The target is a YdhG-like domain-containing protein from Pseudomonadota.

Target sequence: MSTTQNKTQPTEASVQAHLDVIDDPVRREDCANLVELMREESGCEPVMWSNIIGFGTYHYRYDSGREGDFMRVGFANRKTALTIYIMSGFDAHPNLMNKLGKYKTGKSCLYVKQLEDIDVDVLRRLVRQSLDAMAEKYGPEQGTI

Starting minibinder sequence: MSEEERILEELQAVIEEVENLGFEQKILLFAYIENYYDELVELEGDSSNLEVFMEAVKSGDLEKIFKVYEEERRKIYQ

The predicted pose of the binder on its target:
Amino acid sequence: MSTTQNKTQPTEASVQAHLDVIDDPVRREDCANLVELMREESGCEPVMWSNIIGFGTYHYRYDSGREGDFMRVGFANRKTALTIYIMSGFDAHPNLMNKLGKYKTGKSCLYVKQLEDIDVDVLRRLVRQSLDAMAEKYGPEQGTI
Amino acid sequence: MSEEERILEELQAVIEEVENLGFEQKILLFAYIENYYDELVELEGDSSNLEVFMEAVKSGDLEKIFKVYEEERRKIYQ
Repeated sequence: MSTTQNKTQPTEASVQAHLDVIDDPVRREDCANLVELMREESGCEPVMWSNIIGFGTYHYRYDSGREGDFMRVGFANRKTALTIYIMSGFDAHPNLMNKLGKYKTGKSCLYVKQLEDIDVDVLRRLVRQSLDAMAEKYGPEQGTI
Repeated sequence: MSEEERILEELQAVIEEVENLGFEQKILLFAYIENYYDELVELEGDSSNLEVFMEAVKSGDLEKIFKVYEEERRKIYQ
């Protein structure tokens, strides 16, 4: 690394362009609903982080001295599933996870085939609680990237 | 070399360095890998071997990913 700042940064690529190429109408509607859910809860407009649609910003610093910015919540449209990023994690919320519906988990993310497989109100609560935890740890949202 | 073989060799190099990546960097790495897999399926069709590998990647379990990589490599180079 030639600098202390990590290479991952938001891009100015159009989020709408990413959404407009979705051919499957169910997936297109699900992505639109996720954008609105995350916009409403975060108070932020979506921004592309590589191929992830992200909302809000926080700053992190590793013990190595490397630092950077990243999204507070977001999702990605994948062929086999929607990937929903819950940056505070969800292990602290077993009651919500038990009520969420049909999903798989990965590192800080949920894999959901379609939103009708889950309870979107429970998802909204997960997103809200994660954003609250992120604000406790990193401070309130400061604005756009 | 087939596209599957090339992907597996590239991922081996990445796997050897992943343990030192930070949390946010790992999320973006796995997002990149998953997006690349989607592009491959569009070009060459779905493959059960790639699906097994991508399930390991989604788990975030580096030992599982390495085991899947070794199994697929062995099949290709028999």

All structures and binding effects described here are computed predictions, and none is a laboratory measurement.

When it comes to A31→S, predicted binding gets much better. In the binder's second helix, A31 rests against target I52 and makes a backbone hydrogen bond to target R78. Serine keeps the I52 contact and trades that bond for one to target N51. The binder also shifts, and its D38 gains a salt bridge to R78. A small hydroxyl seems to suit this partly polar spot, and the variant becomes the reference, the design to beat.

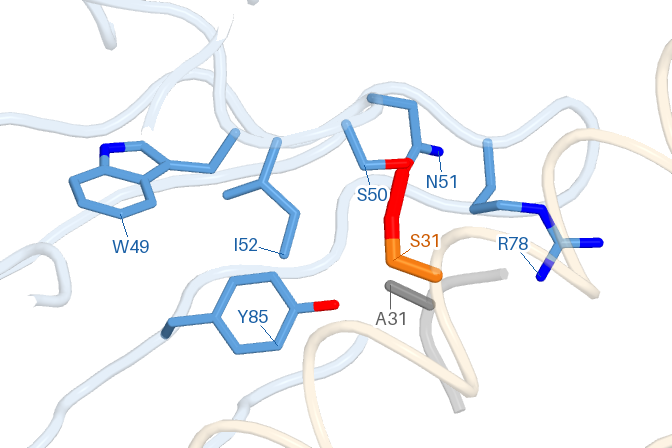
A31→S near target N51, I52 and R78, with the old side chain gray, the new one orange and target residues blue. Dashes in these pictures mark polar contacts in a single prediction; only those that persist from model to model count as bonds in the text.

What D38→I does to predicted binding is weaken it sharply. Further along the same helix, D38 lies against target R78 and K79 and pairs with the arginine's charge. With isoleucine, no reliable placement of the binder emerges, plausibly because a hydrocarbon offers those two positive residues no partner.

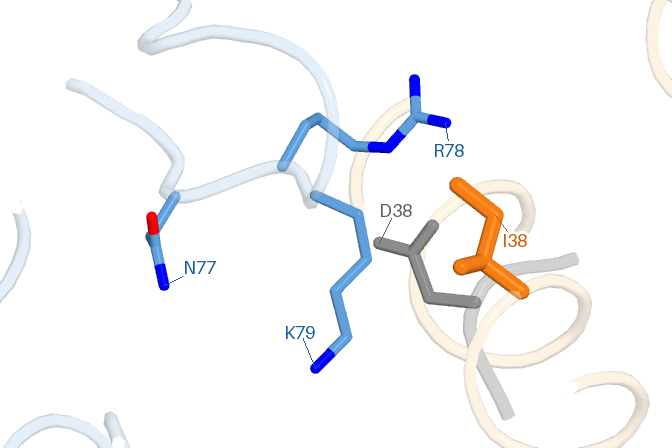
D38→I overlaid on the earlier pose, with target N77, R78 and K79.

F30→K likely makes the binder tighter than the reference. Neither residue at this second-helix position holds a steady contact with the target, so any benefit appears indirect. The pose moves: binder E24 and Q25 gain backbone hydrogen bonds to target Y62, while N20 loses its bond to target R66. K30 joins S31 in the reference.

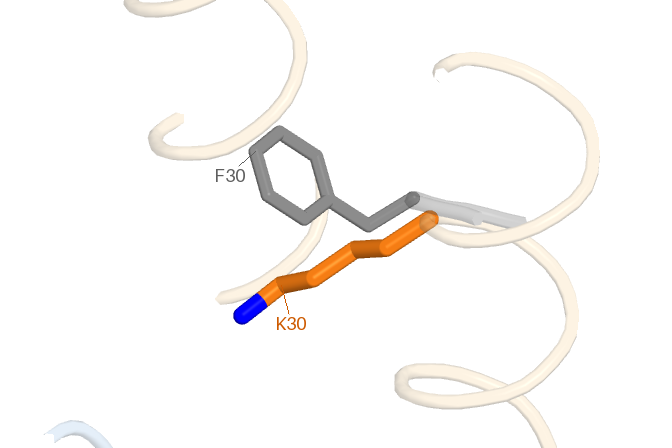
F30→K, with no target residue close enough to draw.

For Q25→L, the computed effect on binding is strongly unfavorable. Early in the second helix, Q25 lies against target Y62 and makes a backbone hydrogen bond with it. The leucine variant has no dependable pose. Leucine could in principle keep a backbone bond, so glutamine's shape or polarity may be what matters.

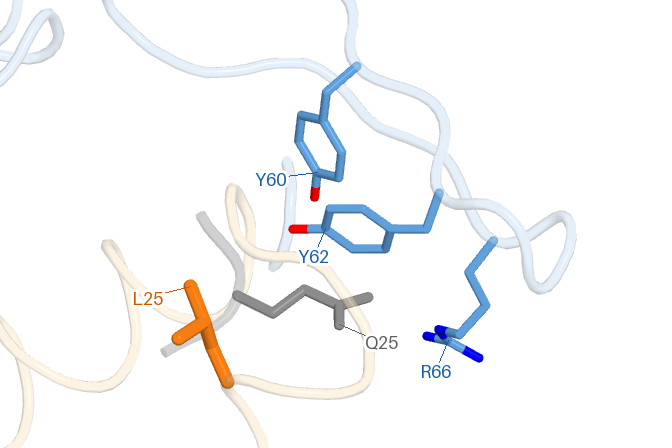
Q25→L overlaid on the earlier pose, with target Y60, Y62 and R66.

The binder bearing E70→R is predicted to engage the target less tightly than the reference does. E70, in the fourth helix, forms a salt bridge with target K7, whereas arginine finds no lasting partner. Binder F66 also loses touch with target T4. Setting a positive charge opposite the lysine probably loosens the hold on the target's N-terminal segment.

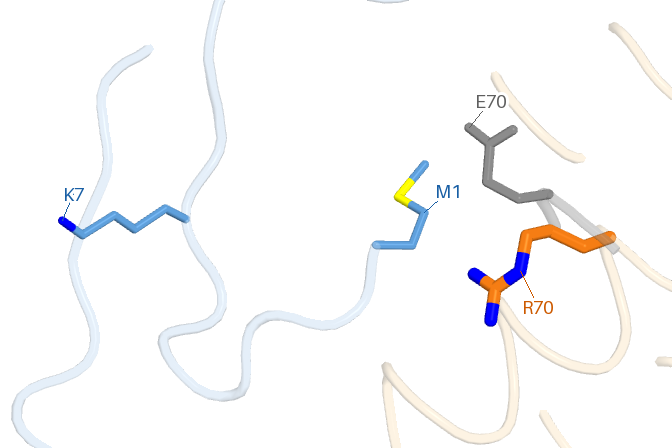
E70→R with target M1 and K7.

With E34→R, predicted binding stays about where it was. E34, in the second helix, hydrogen-bonds to target N51 and forms a salt bridge with target R78. Arginine still lies against R78, despite their like charges. Binder S31 loses its bonds to N51 and D38 its salt bridge, but N35 gains bonds to target S50 and N51, which may compensate. The reference keeps E34.

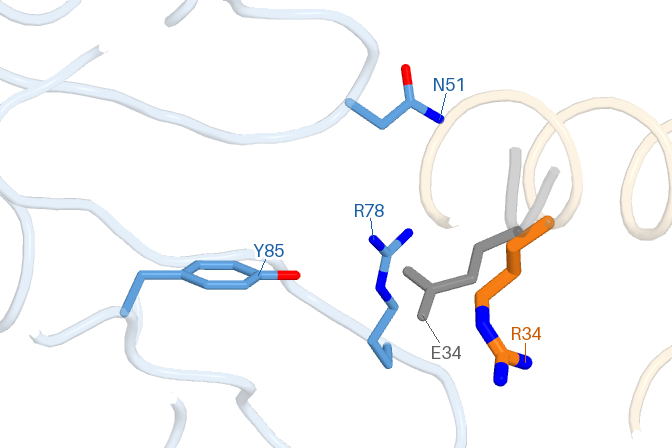
E34→R with target N51, R78 and Y85.

What L28→Q is expected to do to binding is weaken it. L28 sits in the second helix against target T8, W49 and F70. Glutamine hydrogen-bonds to T8 but leaves both aromatic rings, and in the shifted pose binder S31 loses its bonds to target S50 and N51. One polar bond seems a poor exchange for leucine's hydrophobic fit.

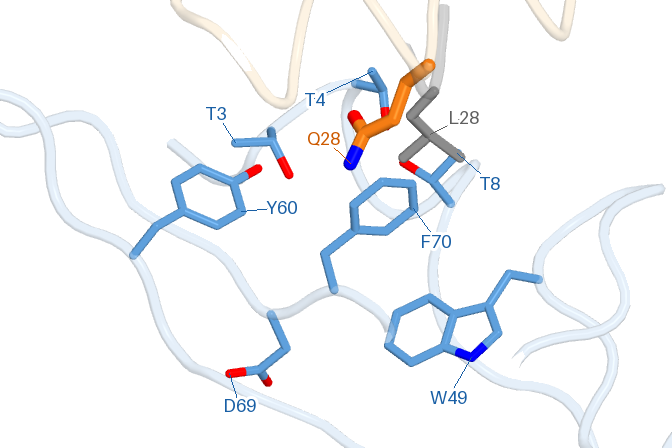
L28→Q with target T8, W49 and F70.

E24→L likely makes the binder far looser than the reference. Near the start of the second helix, E24 nestles against target Y58, Y60 and F70 and hydrogen-bonds to Y58 and Y62. With leucine, the complex cannot be modelled with confidence. Although the site is aromatic, its tyrosine hydroxyls appear to need an acceptor such as a carboxylate.

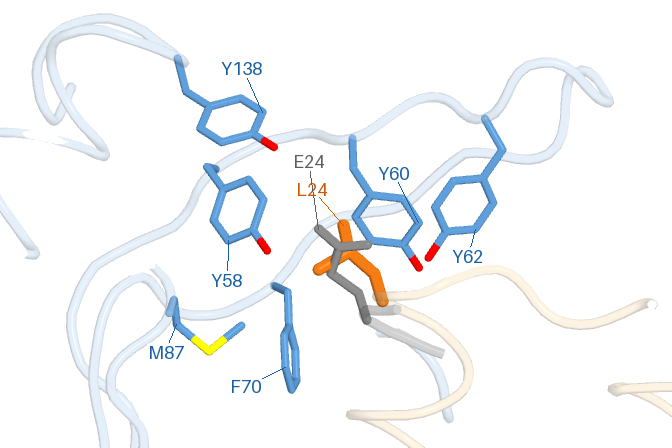
E24→L overlaid on the earlier pose, with target Y58, Y60, Y62 and F70.

For G22→W, the predicted effect is heavily unfavorable. G22, in the loop before the second helix, only grazes target Y62. Tryptophan reaches target N6, Y60, Y62 and R66 and hydrogen-bonds to Y60, but the binder moves, and its E24 and Q25 lose their backbone bonds to Y62. The added contacts apparently cannot repay the disturbance a side chain causes here.

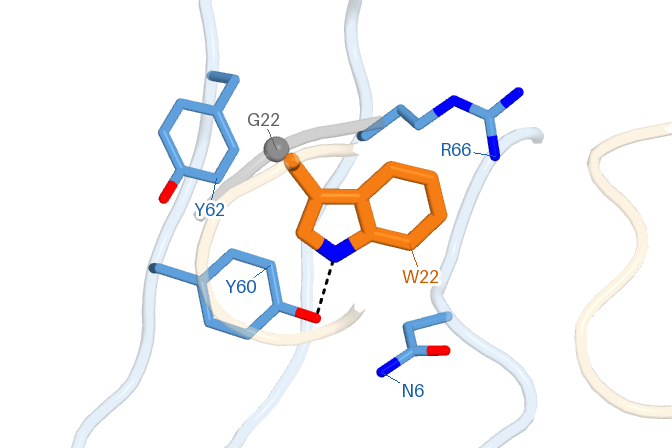
G22→W with target N6, Y60, Y62 and R66.

The binder bearing E24→W is modelled as engaging the target much less tightly than the reference does. Glutamate's bonds to target Y58 and Y62 vanish, and the binder takes a different pose in which tryptophan has no consistent target contact. Like leucine, it cannot accept those hydrogen bonds, and its bulk may add to the problem.

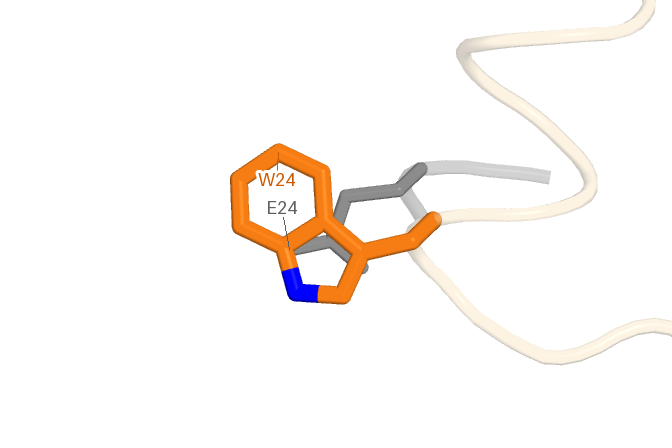
E24→W, with the old binder overlaid on the new pose and no target residue close enough to draw.

When it comes to G22→V, predicted binding gets much worse. Glycine only brushes target Y62, yet valine leaves the binder without a credible placement. Taken with the tryptophan result, this suggests that the loop needs either glycine's backbone freedom or the space it leaves.

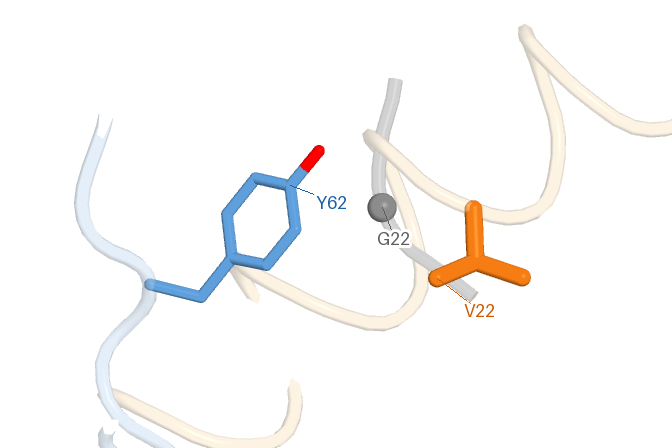
G22→V overlaid on the earlier pose, with target Y62.

What L28→Y does to computed binding is weaken it greatly. Leucine's fit against target T8, W49 and F70 gives way to an uncertain pose. Tyrosine is probably too large and rigid here, and, like glutamine, it brings a polar group to a mostly hydrophobic patch.

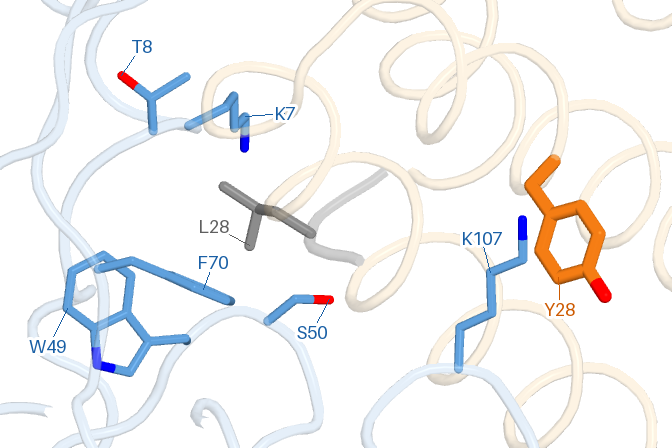
L28→Y overlaid on the earlier pose, with target T8, W49 and F70.

F23→L likely makes the binder tighter than the reference. At the start of the second helix, leucine keeps phenylalanine's contacts with target M87 and S108, though not its backbone bond to target Y62. Elsewhere, binder N35 gains a hydrogen bond to target S50, and binder E63 one to target S2. The smaller side chain may let the binder settle more comfortably. L23 is carried forward with K30 and S31.

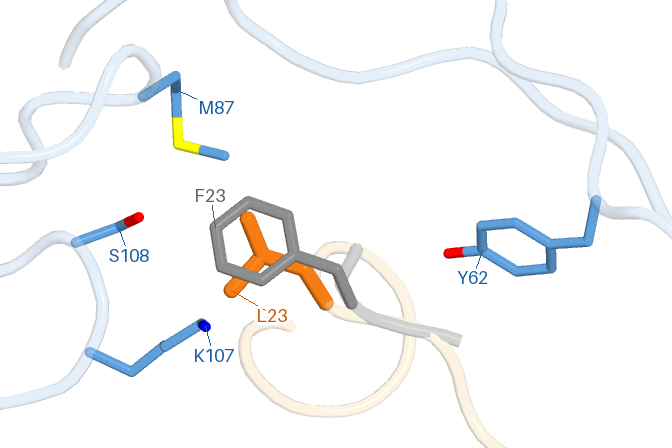
F23→L with target Y62, M87, K107 and S108.

For E24→W, now on the reference containing L23, the predicted effect is again strongly unfavorable. E24 still bonds to target Y58 and Y62 in this background, and with tryptophan no convincing pose is found. The repeat supports the view that the tyrosine cluster needs the carboxylate.

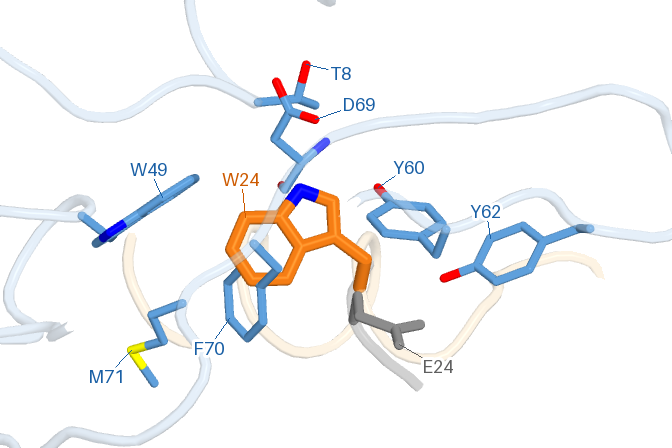
E24→W overlaid on the earlier pose, with target W49, Y60, Y62 and F70.

The binder bearing S31→L is expected to engage the target far less tightly than the reference does. Here S31 hydrogen-bonds to target S50 and N51, including the latter's backbone, and touches target I52. The leucine variant cannot be placed reliably. Alanine fits without a hydroxyl, while leucine both lacks one and probably crowds the site.

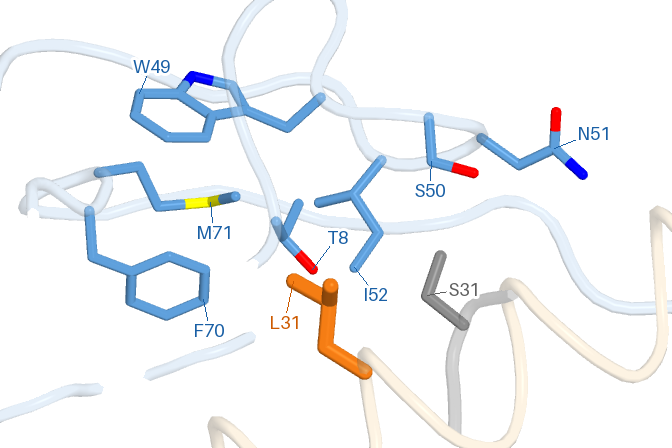
S31→L with target W49, S50, N51 and I52.

With E63→N, predicted binding gets much worse. From the fourth helix, E63 hydrogen-bonds to target S2 and rests on target T4. Asparagine does neither and merely skims target R66, while binder Y32 loses its hold on target K7. The shorter, neutral side chain seems unable to secure the target's N-terminal segment.

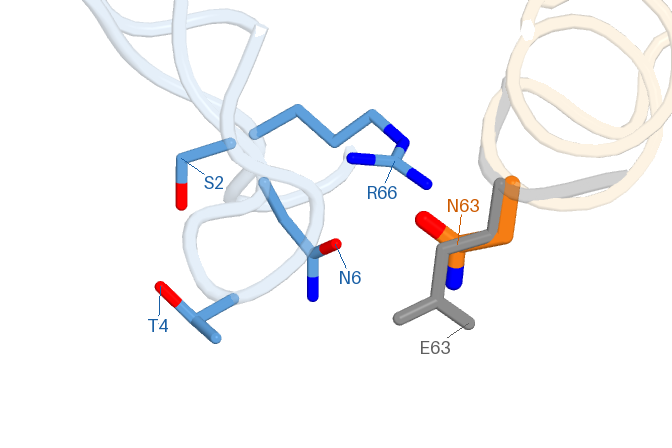
E63→N with target S2, T4 and R66.

What I27→F does to modelled binding is weaken it considerably. I27, in the second helix, fits against target F70, Y85 and M87. Phenylalanine keeps all three and adds target S108 and C109, but binder S31 and Y32 lose backbone bonds to target S50, and E63 its bond to target S2. The ring may wedge the surfaces apart.

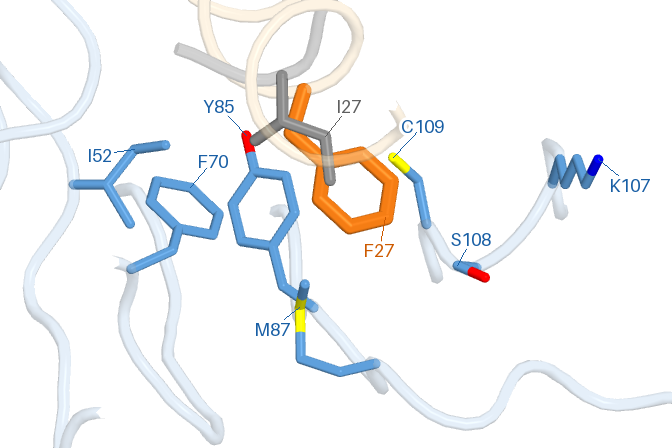
I27→F with target F70, Y85, M87, S108 and C109.

Y37→F likely makes the binder much looser than the reference. Y37, in the second helix, has only marginal contact with target R78, and phenylalanine has no steady partner. The pose shifts, separating binder L28 from target W49 and rearranging the contacts with target Y62. The contacts do not explain why one hydroxyl matters so much.

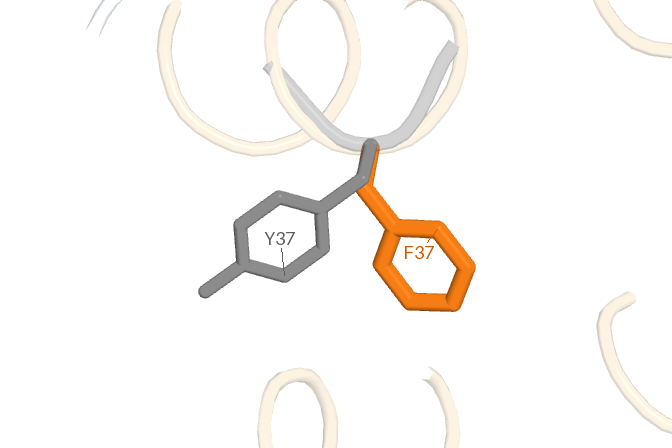
Y37→F, with the old binder overlaid on the new pose and no target residue close enough to draw.

For E34→A, the computed effect is strongly unfavorable. Alanine still touches target R78 but loses the salt bridge and the hydrogen bond to target N51, and binder S31 and Y32 shed bonds as well. Since arginine is tolerated here, a long polar side chain may matter more than negative charge.

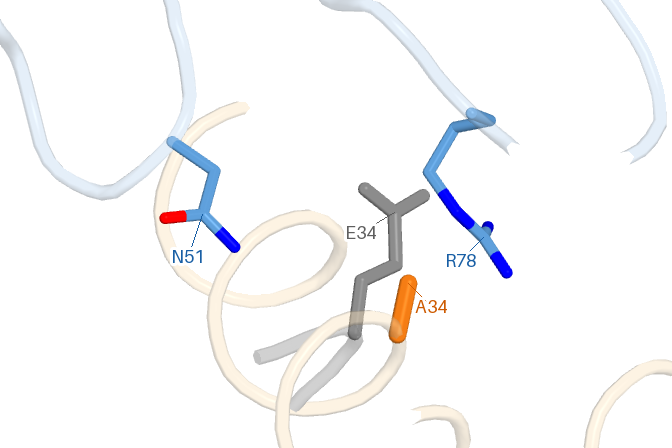
E34→A with target N51 and R78.

The best design overall carries F23→L + F30→K + A31→S. It is predicted to bind far better than the starting design, with a confidently modelled interface.

Final sequence: MSEEERILEELQAVIEEVENLGLEQKILLKSYIENYYDELVELEGDSSNLEVFMEAVKSGDLEKIFKVYEEERRKIYQ

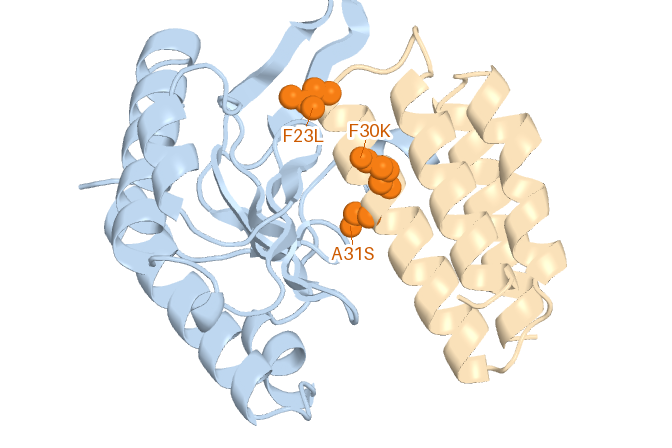
The final complex, with the target pale blue, the binder pale orange and side chains that differ from the start as orange spheres.

The predictions favor a binder whose second helix carries the interface with closely sized side chains. Binder position 24 wants glutamate for target Y58 and Y62, flanked by glycine at 22 and glutamine at 25. Medium aliphatic residues, L23, I27 and L28, suit the surface around target W49, F70, Y85 and M87. Position 31 wants a small hydroxyl for target S50 and N51, position 34 a long polar side chain, and position 38 an acid facing target R78. On the fourth helix, E63 and E70 hold target S2, T4 and K7. K30 and Y37 are also favored, for reasons less clear.

The predictions argue against aromatic rings at binder positions 27 and 28, glutamine at 28, and added bulk at 22 or 31. They also disfavor hydrophobic replacements at 24, 25 and 38, shorter side chains at 34 and 63, and a positive charge at 70. Extra contacts at one position are a poor guide when they cost hydrogen bonds elsewhere.